Designing an antibody against a Desulfobacter DUF2442 protein

The starting design is an antibody Fv set against a DUF2442 domain-containing protein from Desulfobacter, possibly just one domain of it. No experiment stands behind the structures or binding outcomes here; all are predictions.

Target: MCANAITAKNRTSFVEPPITPCMPWRIQQLKVLPDYRLFVRFLDGVEGYVNMKQFLFSDRAGIFAKLRDLETFSRATLVYGAVTWPEELDLAPDAMYEQIKASGQWNLDG

Starting design: VH: QVQLVQSGAEVRKPGASVKVSCKASGDTFTQYSISWVRQAPGQGLEWMGSIFPSTGYAAYAQKFQGRVTITADESTSTAYMELSSLRSEDTAIYYCARRRDPLYHFDSWGKGTLVTVSS VL: DIQMTQSPSTLSASIGDRVTITCRASEGIYYRLAWYQQKPGKAPKLLIYKAKRLESGAPSRFSGSGSGTDFTLTISSLQPDDFATYYCQQNQNGPVTFGGGTKLEIK

A model of the two together, with the target as the first chain:
Amino acid sequence: MCANAITAKNRTSFVEPPITPCMPWRIQQLKVLPDYRLFVRFLDGVEGYVNMKQFLFSDRAGIFAKLRDLETFSRATLVYGAVTWPEELDLAPDAMYEQIKASGQWNLDG
Amino acid sequence: QVQLVQSGAEVRKPGASVKVSCKASGDTFTQYSISWVRQAPGQGLEWMGSIFPSTGYAAYAQKFQGRVTITADESTSTAYMELSSLRSEDTAIYYCARRRDPLYHFDSWGKGTLVTVSS
Amino acid sequence: DIQMTQSPSTLSASIGDRVTITCRASEGIYYRLAWYQQKPGKAPKLLIYKAKRLESGAPSRFSGSGSGTDFTLTISSLQPDDFATYYCQQNQNGPVTFGGGTKLEIK
Repeated sequence: MCANAITAKNRTSFVEPPITPCMPWRIQQLKVLPDYRLFVRFLDGVEGYVNMKQFLFSDRAGIFAKLRDLETFSRATLVYGAVTWPEELDLAPDAMYEQIKASGQWNLDG
Repeated sequence: QVQLVQSGAEVRKPGASVKVSCKASGDTFTQYSISWVRQAPGQGLEWMGSIFPSTGYAAYAQKFQGRVTITADESTSTAYMELSSLRSEDTAIYYCARRRDPLYHFDSWGKGTLVTVSS
Repeated sequence: DIQMTQSPSTLSASIGDRVTITCRASEGIYYRLAWYQQKPGKAPKLLIYKAKRLESGAPSRFSGSGSGTDFTLTISSLQPDDFATYYCQQNQNGPVTFGGGTKLEIK
């Protein structure tokens, strides 16, 4: 995601030429919260919540249905900056970042 | 089920621009990212960039930075890719593809739009 | 950018053969790899995601394996419908990159 922060800069700024944007969607901090929720903070300081209950209990949960078990849900960790559970379940951190940046939370709704 | 319907084939001269559309139907447009991937004749797949319609944020491959603009219109569930300063090597099929949250992969592809650049 | 190297670029095989196509990432991508099938004049179609998970509707003769940097797509018994070009794709981070493709031809 480090790509295109530079477009407005060329017209109005005394700021130095843009540098290649880094990938802000790499997650730095993860906390598992009650009721199928997570707190995340990204490398650039964007932070917020992921609400998974509606998704997990929908018929669209698919391979994620095993996370309905709270013990399994609580085993979330970070692998290469993405939220990851056992058996190779993970969430796309770029989608997470954009939703949290926009509204402070990502509501997975199936 | 999501369908991605792309605009029709285009012919352009070198130096011109082309704008291709990709209309999503079925699921909520704002829950997905839309990517543009091109394929020149006899060549492989090349990612050009993506947009997240919910935020309007677009990311571009370095090769296309400065020549490609990707936009989205939530009211019509349509993404657009515009490529400027066309050259003969830009002759290709241009695909749009969708990535469904929370997964990483492209699970739906448009049928492609042939863009031909010739003098 | 993570470079994806596929081999072979072209593979000739007969119906019924076991076929193996490989893909190597220039750095570790864990299991964040997908395989696509593309027939001439058609869009790519997802076969495998997360390195080894079969997409719904894909034939069970397709399987994926590997993690880290080295990945394999296997067709256990080649069928006429399987003659196509196959691409791997990393999705560990942006930008997205594809392998160069493997064209599977009738021997």

Binder residues carry H: or L: for the heavy or light chain, numbered sequentially along each, and target residues have no prefix. CDR-H3 sits in the middle of the site, with H:Pro102 among hydrophobic side chains and H:Arg99 paired with Asp94. CDR-H2 lies along the helix bearing Glu98 and Gln99, while the light chain covers Val79, Tyr80 and an acidic loop containing Glu88 and Asp90. Each candidate is compared with the template, the best design so far.

Candidate 1. If H:arginine 99 to serine, H:tyrosine 104 to phenylalanine and L:tyrosine 30 to arginine are made together, the binder is predicted to bind worse. The original residues supply the Asp94 salt bridge and aromatic contacts with Asp90 through Pro93 and with Val79 and Tyr80. The variant has no reliable pose, and no single swap can be blamed. The template stays.

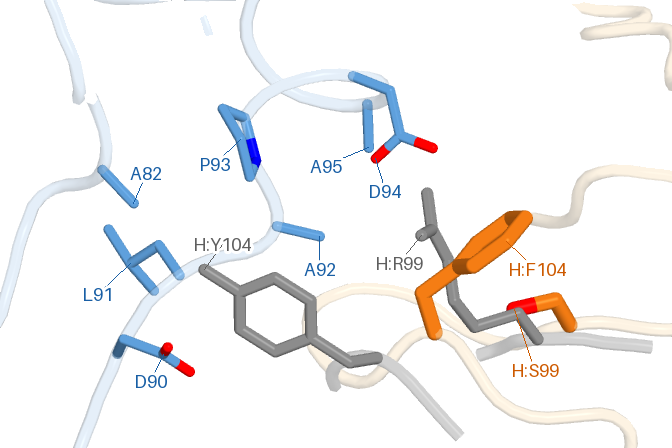
H:tyrosine 104 to phenylalanine and H:arginine 99 to serine near Asp90 through Ala95, with old side chains gray, new ones orange and target residues blue. In every panel, a dashed line is a polar contact in that particular model; some don't hold up in repeat predictions, and the text doesn't count them.

Candidate 2. In silico, the affinity of the L:tyrosine 31 to asparagine variant is on par with the template. This CDR-L1 tyrosine rests against Glu88 and Asp90 and hydrogen-bonds to both. Asparagine keeps the bond to the Glu88 backbone and adds one to its side chain, but lets go of Asp90 as the pose shifts. A small polar residue seems an even trade, and is not adopted.

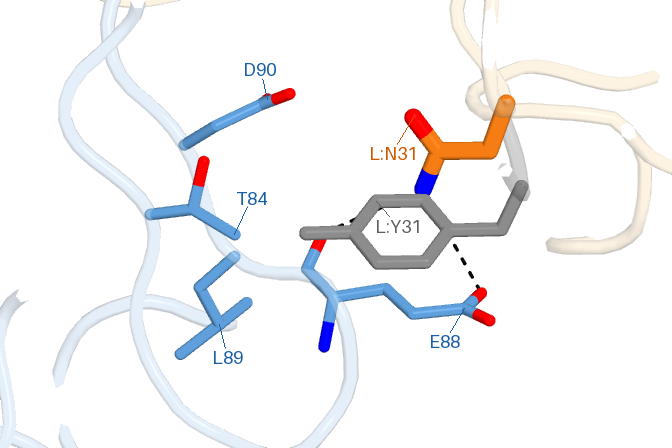
L:tyrosine 31 to asparagine beside Glu88 and Asp90.

Candidate 3. Swapping L:asparagine 93 to aspartate in CDR-L3 leaves predicted binding as is. Contact with Met23 gives way to a salt bridge with Arg26. The new charge may cost as much to pull out of water as the pairing returns, and asparagine stays.

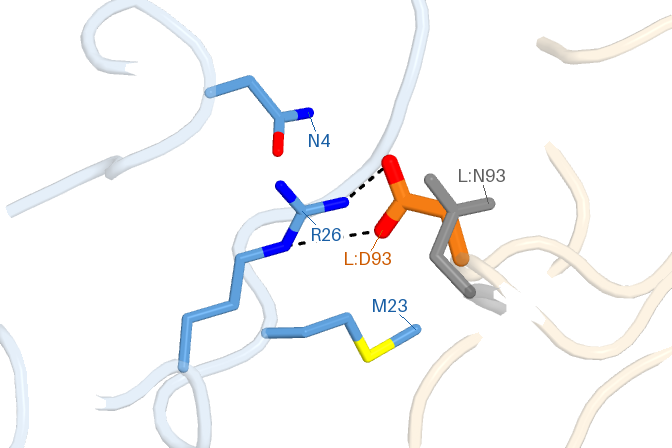
L:asparagine 93 to aspartate near Met23 and Arg26.

Candidate 4. Next to the template, the H:tyrosine 57 to leucine variant is expected to bind equally well. Leucine still leans on Glu98 but loses Met1, and the pose moves. The ring appears dispensable at this CDR-H2 position, though the template keeps it.

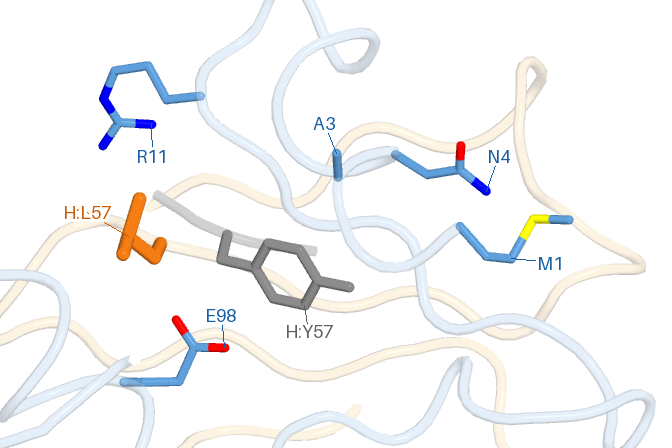
H:tyrosine 57 to leucine near Met1 and Glu98.

Candidate 5. If H:glutamine 31 to aspartate is made in CDR-H1, modelled binding is about the same. Glutamine hydrogen-bonds to Asp109, where another acid would seem a poor partner. The variant's pose is too uncertain to explain the tie, and the swap is set aside.

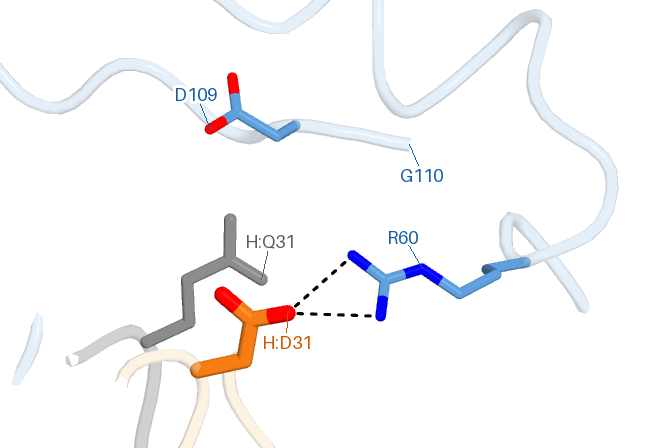
H:glutamine 31 to aspartate near Arg60 and Asp109.

Candidate 6. With H:glutamine 31 to asparagine, H:aspartate 101 to asparagine and L:tyrosine 49 to leucine, computed affinity improves over the template. H:Asn31 only grazes Arg60 and Asp109, while H:Asn101 keeps Trp106 and adds Ala95. Framework position L:49 loses its faint touch on Ile63, and L:Lys50 gains a bond to the Glu88 backbone. Removing a negative charge near an acidic surface could help, but the swaps cannot be separated here. All three enter the template.

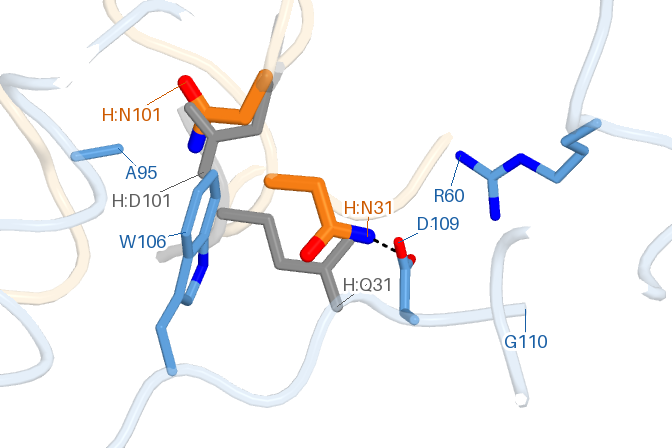
H:glutamine 31 to asparagine and H:aspartate 101 to asparagine near Ala95, Trp106 and Asp109.

Candidate 7. Combining H:threonine 55 to tyrosine, H:arginine 99 to lysine and L:arginine 32 to tryptophan greatly weakens predicted binding. In the template, H:Thr55 touches Glu98 and H:Arg99 pairs with Asp94. L:Arg32 pairs with Asp90 and hydrogen-bonds to Thr84 and the Val79 backbone, a network tryptophan is ill equipped to reproduce. With no trustworthy pose the cause stays open, and the set is dropped.

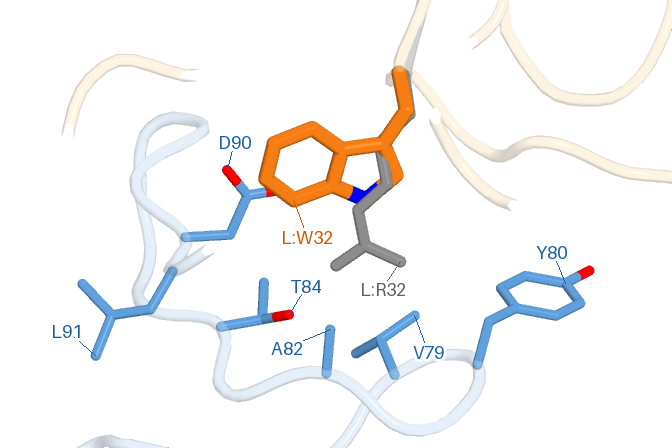
L:arginine 32 to tryptophan near Val79, Thr84 and Asp90, with the variant laid onto the earlier design's pose.

Candidate 8. Next to the template, the L:tyrosine 30 to phenylalanine variant is predicted to bind equally well. Either ring lies against Val79 and Tyr80, so the hydroxyl seems to add little. H:Thr55 loses touch with Glu98 at no evident net cost. Tyrosine stays.

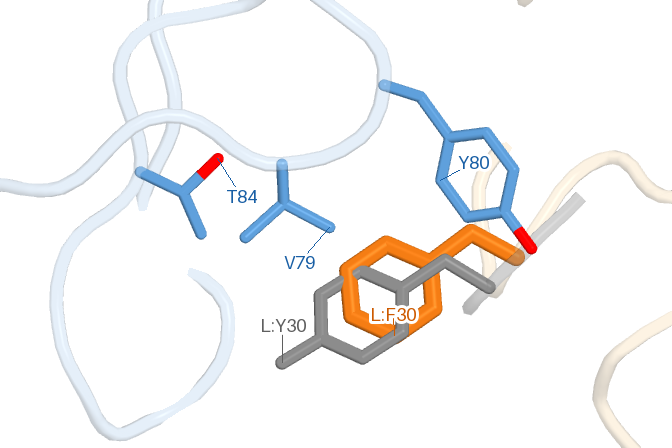
L:tyrosine 30 to phenylalanine beside Val79 and Tyr80.

Candidate 9. If H:tyrosine 104 to phenylalanine is made alone, the binder is expected to bind better. The CDR-H3 ring still covers Asp90, Leu91, Ala92 and Pro93, giving up its hydrogen bond to the Leu91 backbone. Perhaps that bond never repaid the cost of burying a hydroxyl. The swap joins the template, and suggests that candidate 1 suffered from its other changes.

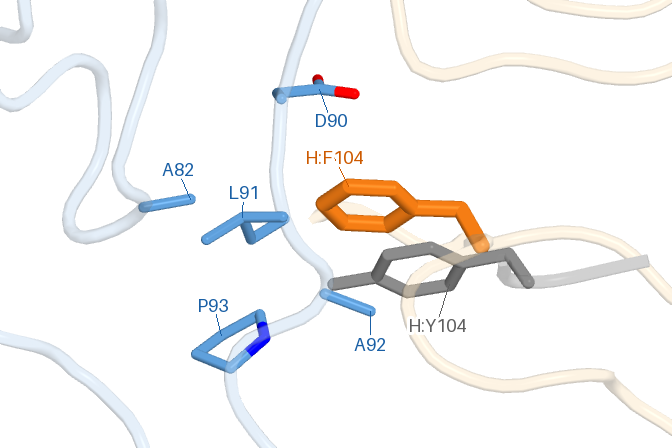
H:tyrosine 104 to phenylalanine against Asp90 through Pro93.

Candidate 10. In silico, the affinity of the L:tyrosine 30 to tryptophan variant declines relative to the template. The larger ring keeps Val79 and Tyr80 and also reaches Thr84 and Glu88, but the pose shifts. Since phenylalanine is tolerated, the extra bulk probably disturbs the fit more than the added contact helps. It is not kept.

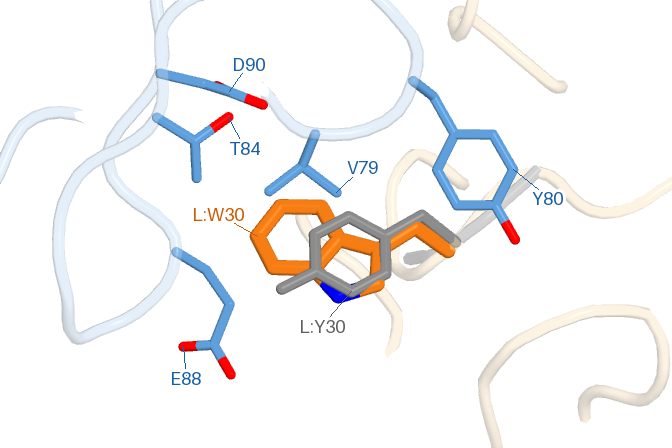
L:tyrosine 30 to tryptophan among Val79, Tyr80, Thr84 and Glu88.

Candidate 11. Swapping L:arginine 32 to asparagine sharply weakens predicted binding. No dependable pose emerges, but a short, neutral amide cannot form the Asp90 salt bridge and is unlikely to span Val79 and Thr84. This single swap shows how much the prediction depends on the arginine, which stays.

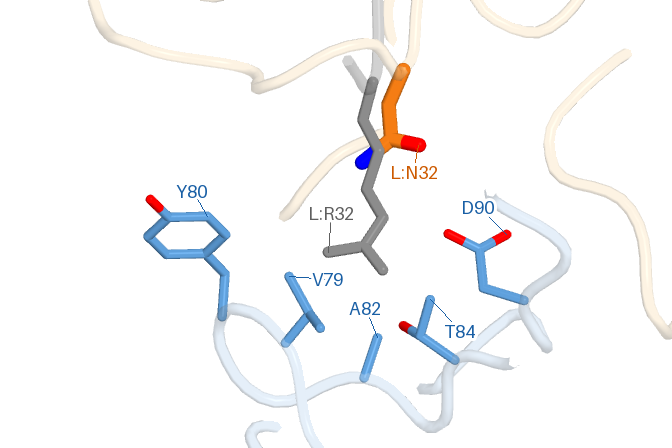
L:arginine 32 to asparagine near Val79, Thr84 and Asp90.

Candidate 12. Next to the template, the H:proline 102 to phenylalanine variant is predicted to bind far better. Like proline, it meets Phe55, Phe64, Leu91 and Leu108 and forms a backbone hydrogen bond with Ala92, but it trades Trp106 for Asp109. Nearby, H:Arg100 gains a salt bridge to Asp109 and H:Leu103 leaves Phe64, while L:Pro95 picks up Met23. The aromatic ring likely fills the hydrophobic pocket more fully, and removing proline may let CDR-H3 settle differently. This becomes the template.

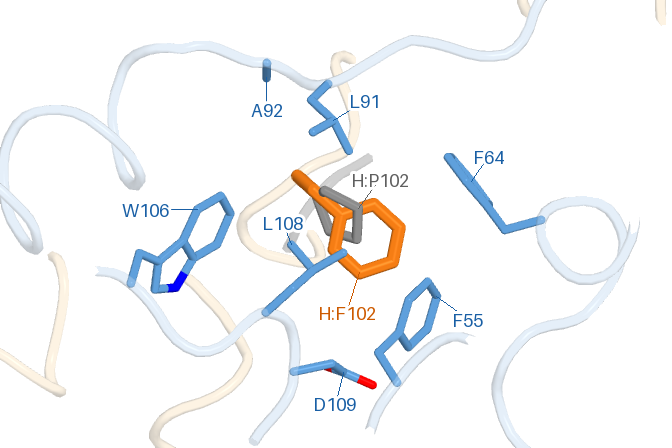
H:proline 102 to phenylalanine among Phe55, Phe64, Leu91, Trp106 and Leu108.

Candidate 13. If H:serine 54 to asparagine is made, modelled binding is essentially unchanged. Both residues hydrogen-bond to Gln99, so either small polar group seems to serve. CDR-H3 contacts reshuffle a little, and serine is retained.

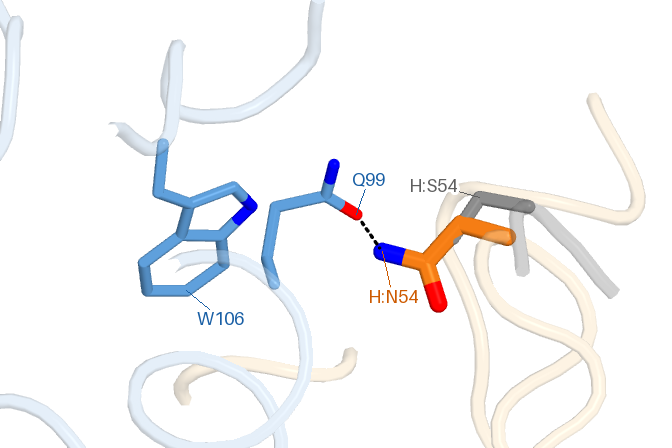
H:serine 54 to asparagine near Gln99.

Candidate 14. In silico, reverting L:leucine 49 to tyrosine gives an affinity on par with the template. Neither residue holds a lasting contact with the target. That hints that the heavy-chain swaps drove the gain in candidate 6, although the background has since changed. Leucine remains.

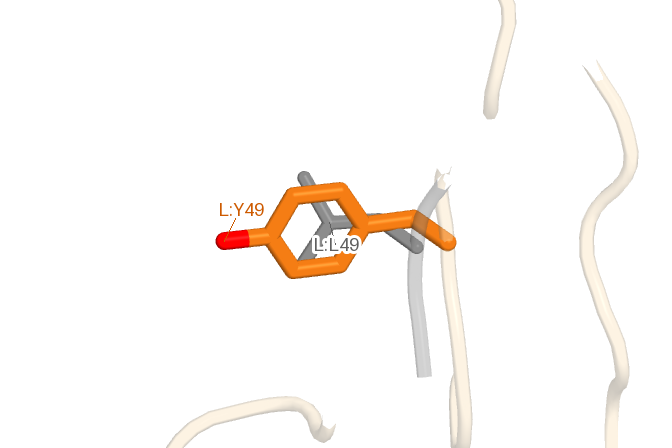
L:leucine 49 to tyrosine, with no target residue close enough to draw.

Candidate 15. Swapping H:arginine 100 to serine severely weakens predicted binding. The Asp109 salt bridge disappears and serine finds no stable partner. H:Phe102 also loses Leu108 and Asp109, suggesting that the arginine helps seat its neighbors as well as supplying charge. The template stands.

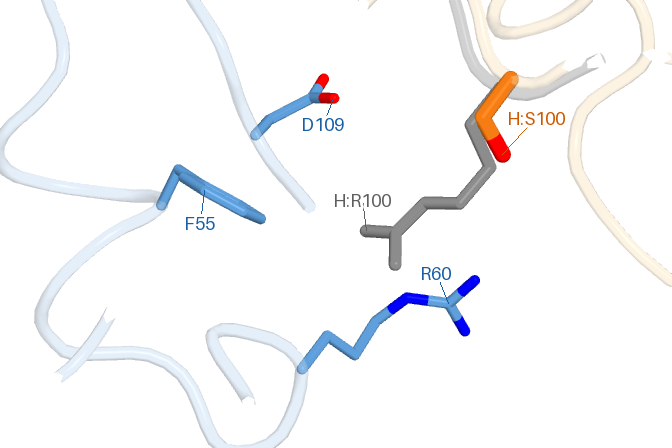
H:arginine 100 to serine near Arg60 and Asp109.

Candidate 16. Next to the template, the L:lysine 50 to arginine variant is expected to bind equally well. Both pair with Asp90 and bond to the Glu88 backbone. Arginine also lies against Glu88, but L:Arg53 loses its salt bridge there. Either positive residue appears to suit this CDR-L2 position, and lysine stays.

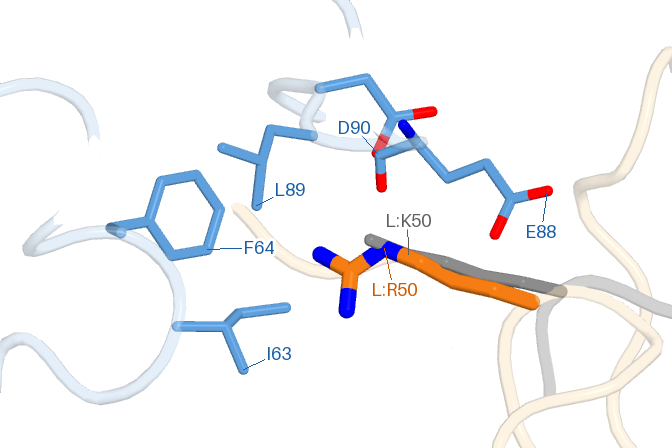
L:lysine 50 to arginine beside Glu88 and Asp90.

Candidate 17. If L:tyrosine 30 to phenylalanine is made on the current template, predicted binding again holds level. The ring keeps Val79 and Tyr80, while CDR-L3 loses contacts with Arg26 and Met23. Unlike at H:104, removing the hydroxyl brings no gain, so it is not carried forward.

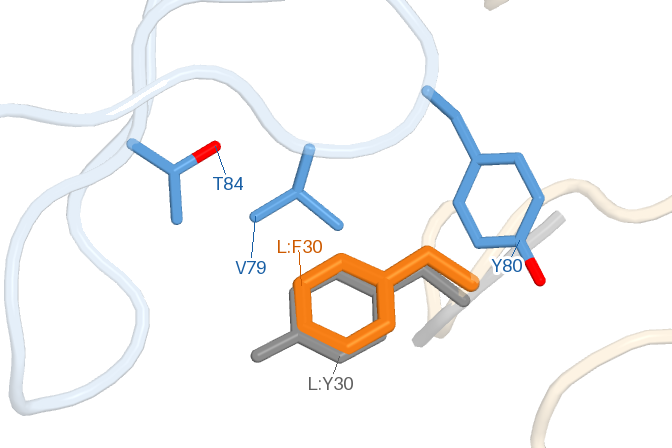
L:tyrosine 30 to phenylalanine against Val79 and Tyr80.

Candidate 18. With H:tyrosine 57 to arginine, L:arginine 32 to alanine and L:arginine 53 to glutamate, computed affinity falls far below the template. H:Arg57 gains a salt bridge to Glu98 but sits near the like-charged Lys101. L:Ala32 scarcely reaches Asp90, L:Glu53 gives up the Glu88 pairing, and L:Lys50 loses its own bridge to Asp90. Stripping positive charge from the acidic loop's partners is the likely cause, consistent with candidate 11, though no swap is isolated. None is kept.

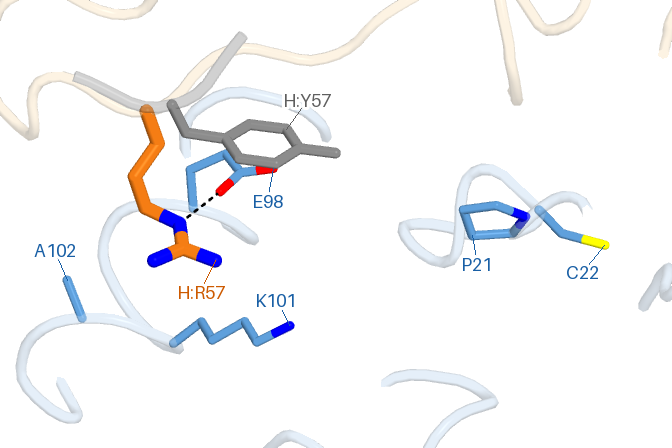
H:tyrosine 57 to arginine near Glu98 and Lys101.

The best design is candidate 12, carrying H:Asn31, H:Asn101, H:Phe102, H:Phe104 and L:Leu49. It is predicted to bind far better than the start, with a confidently modelled interface.

Final design: VH: QVQLVQSGAEVRKPGASVKVSCKASGDTFTNYSISWVRQAPGQGLEWMGSIFPSTGYAAYAQKFQGRVTITADESTSTAYMELSSLRSEDTAIYYCARRRNFLFHFDSWGKGTLVTVSS VL: DIQMTQSPSTLSASIGDRVTITCRASEGIYYRLAWYQQKPGKAPKLLILKAKRLESGAPSRFSGSGSGTDFTLTISSLQPDDFATYYCQQNQNGPVTFGGGTKLEIK

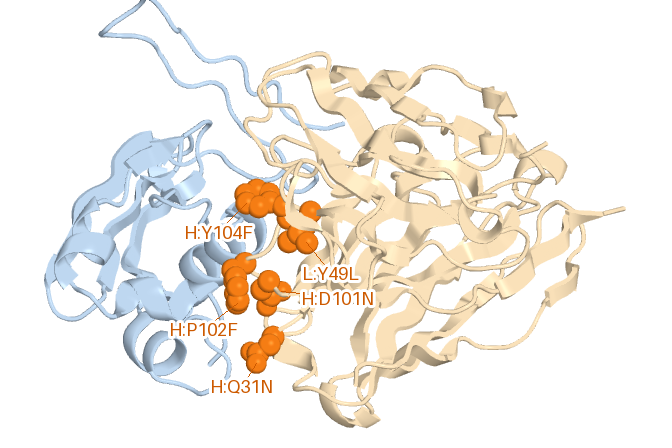
The final complex, with the target pale blue, the binder pale orange and side chains that differ from the start as orange spheres.

For this target, the predictions favor a hydrophobic CDR-H3 center flanked by positive charges. Phenylalanine suits H:102, in the pocket of Phe55, Phe64, Leu91 and Leu108, and H:104, over Asp90 through Pro93. Arginine is favored at L:32 for Asp90, Thr84 and Val79, and at H:100 for Asp109. Lysine or arginine serves at L:50. H:Arg99 and L:Arg53 also meet acids and look worth keeping, though neither is tested alone.

L:30 accepts tyrosine or phenylalanine, while L:31, L:49, L:93, H:54 and H:57 tolerate the single swaps tried. The models argue against tryptophan at L:30, a hydroxyl on the H:104 ring and, above all, short neutral replacements for L:Arg32 or H:Arg100.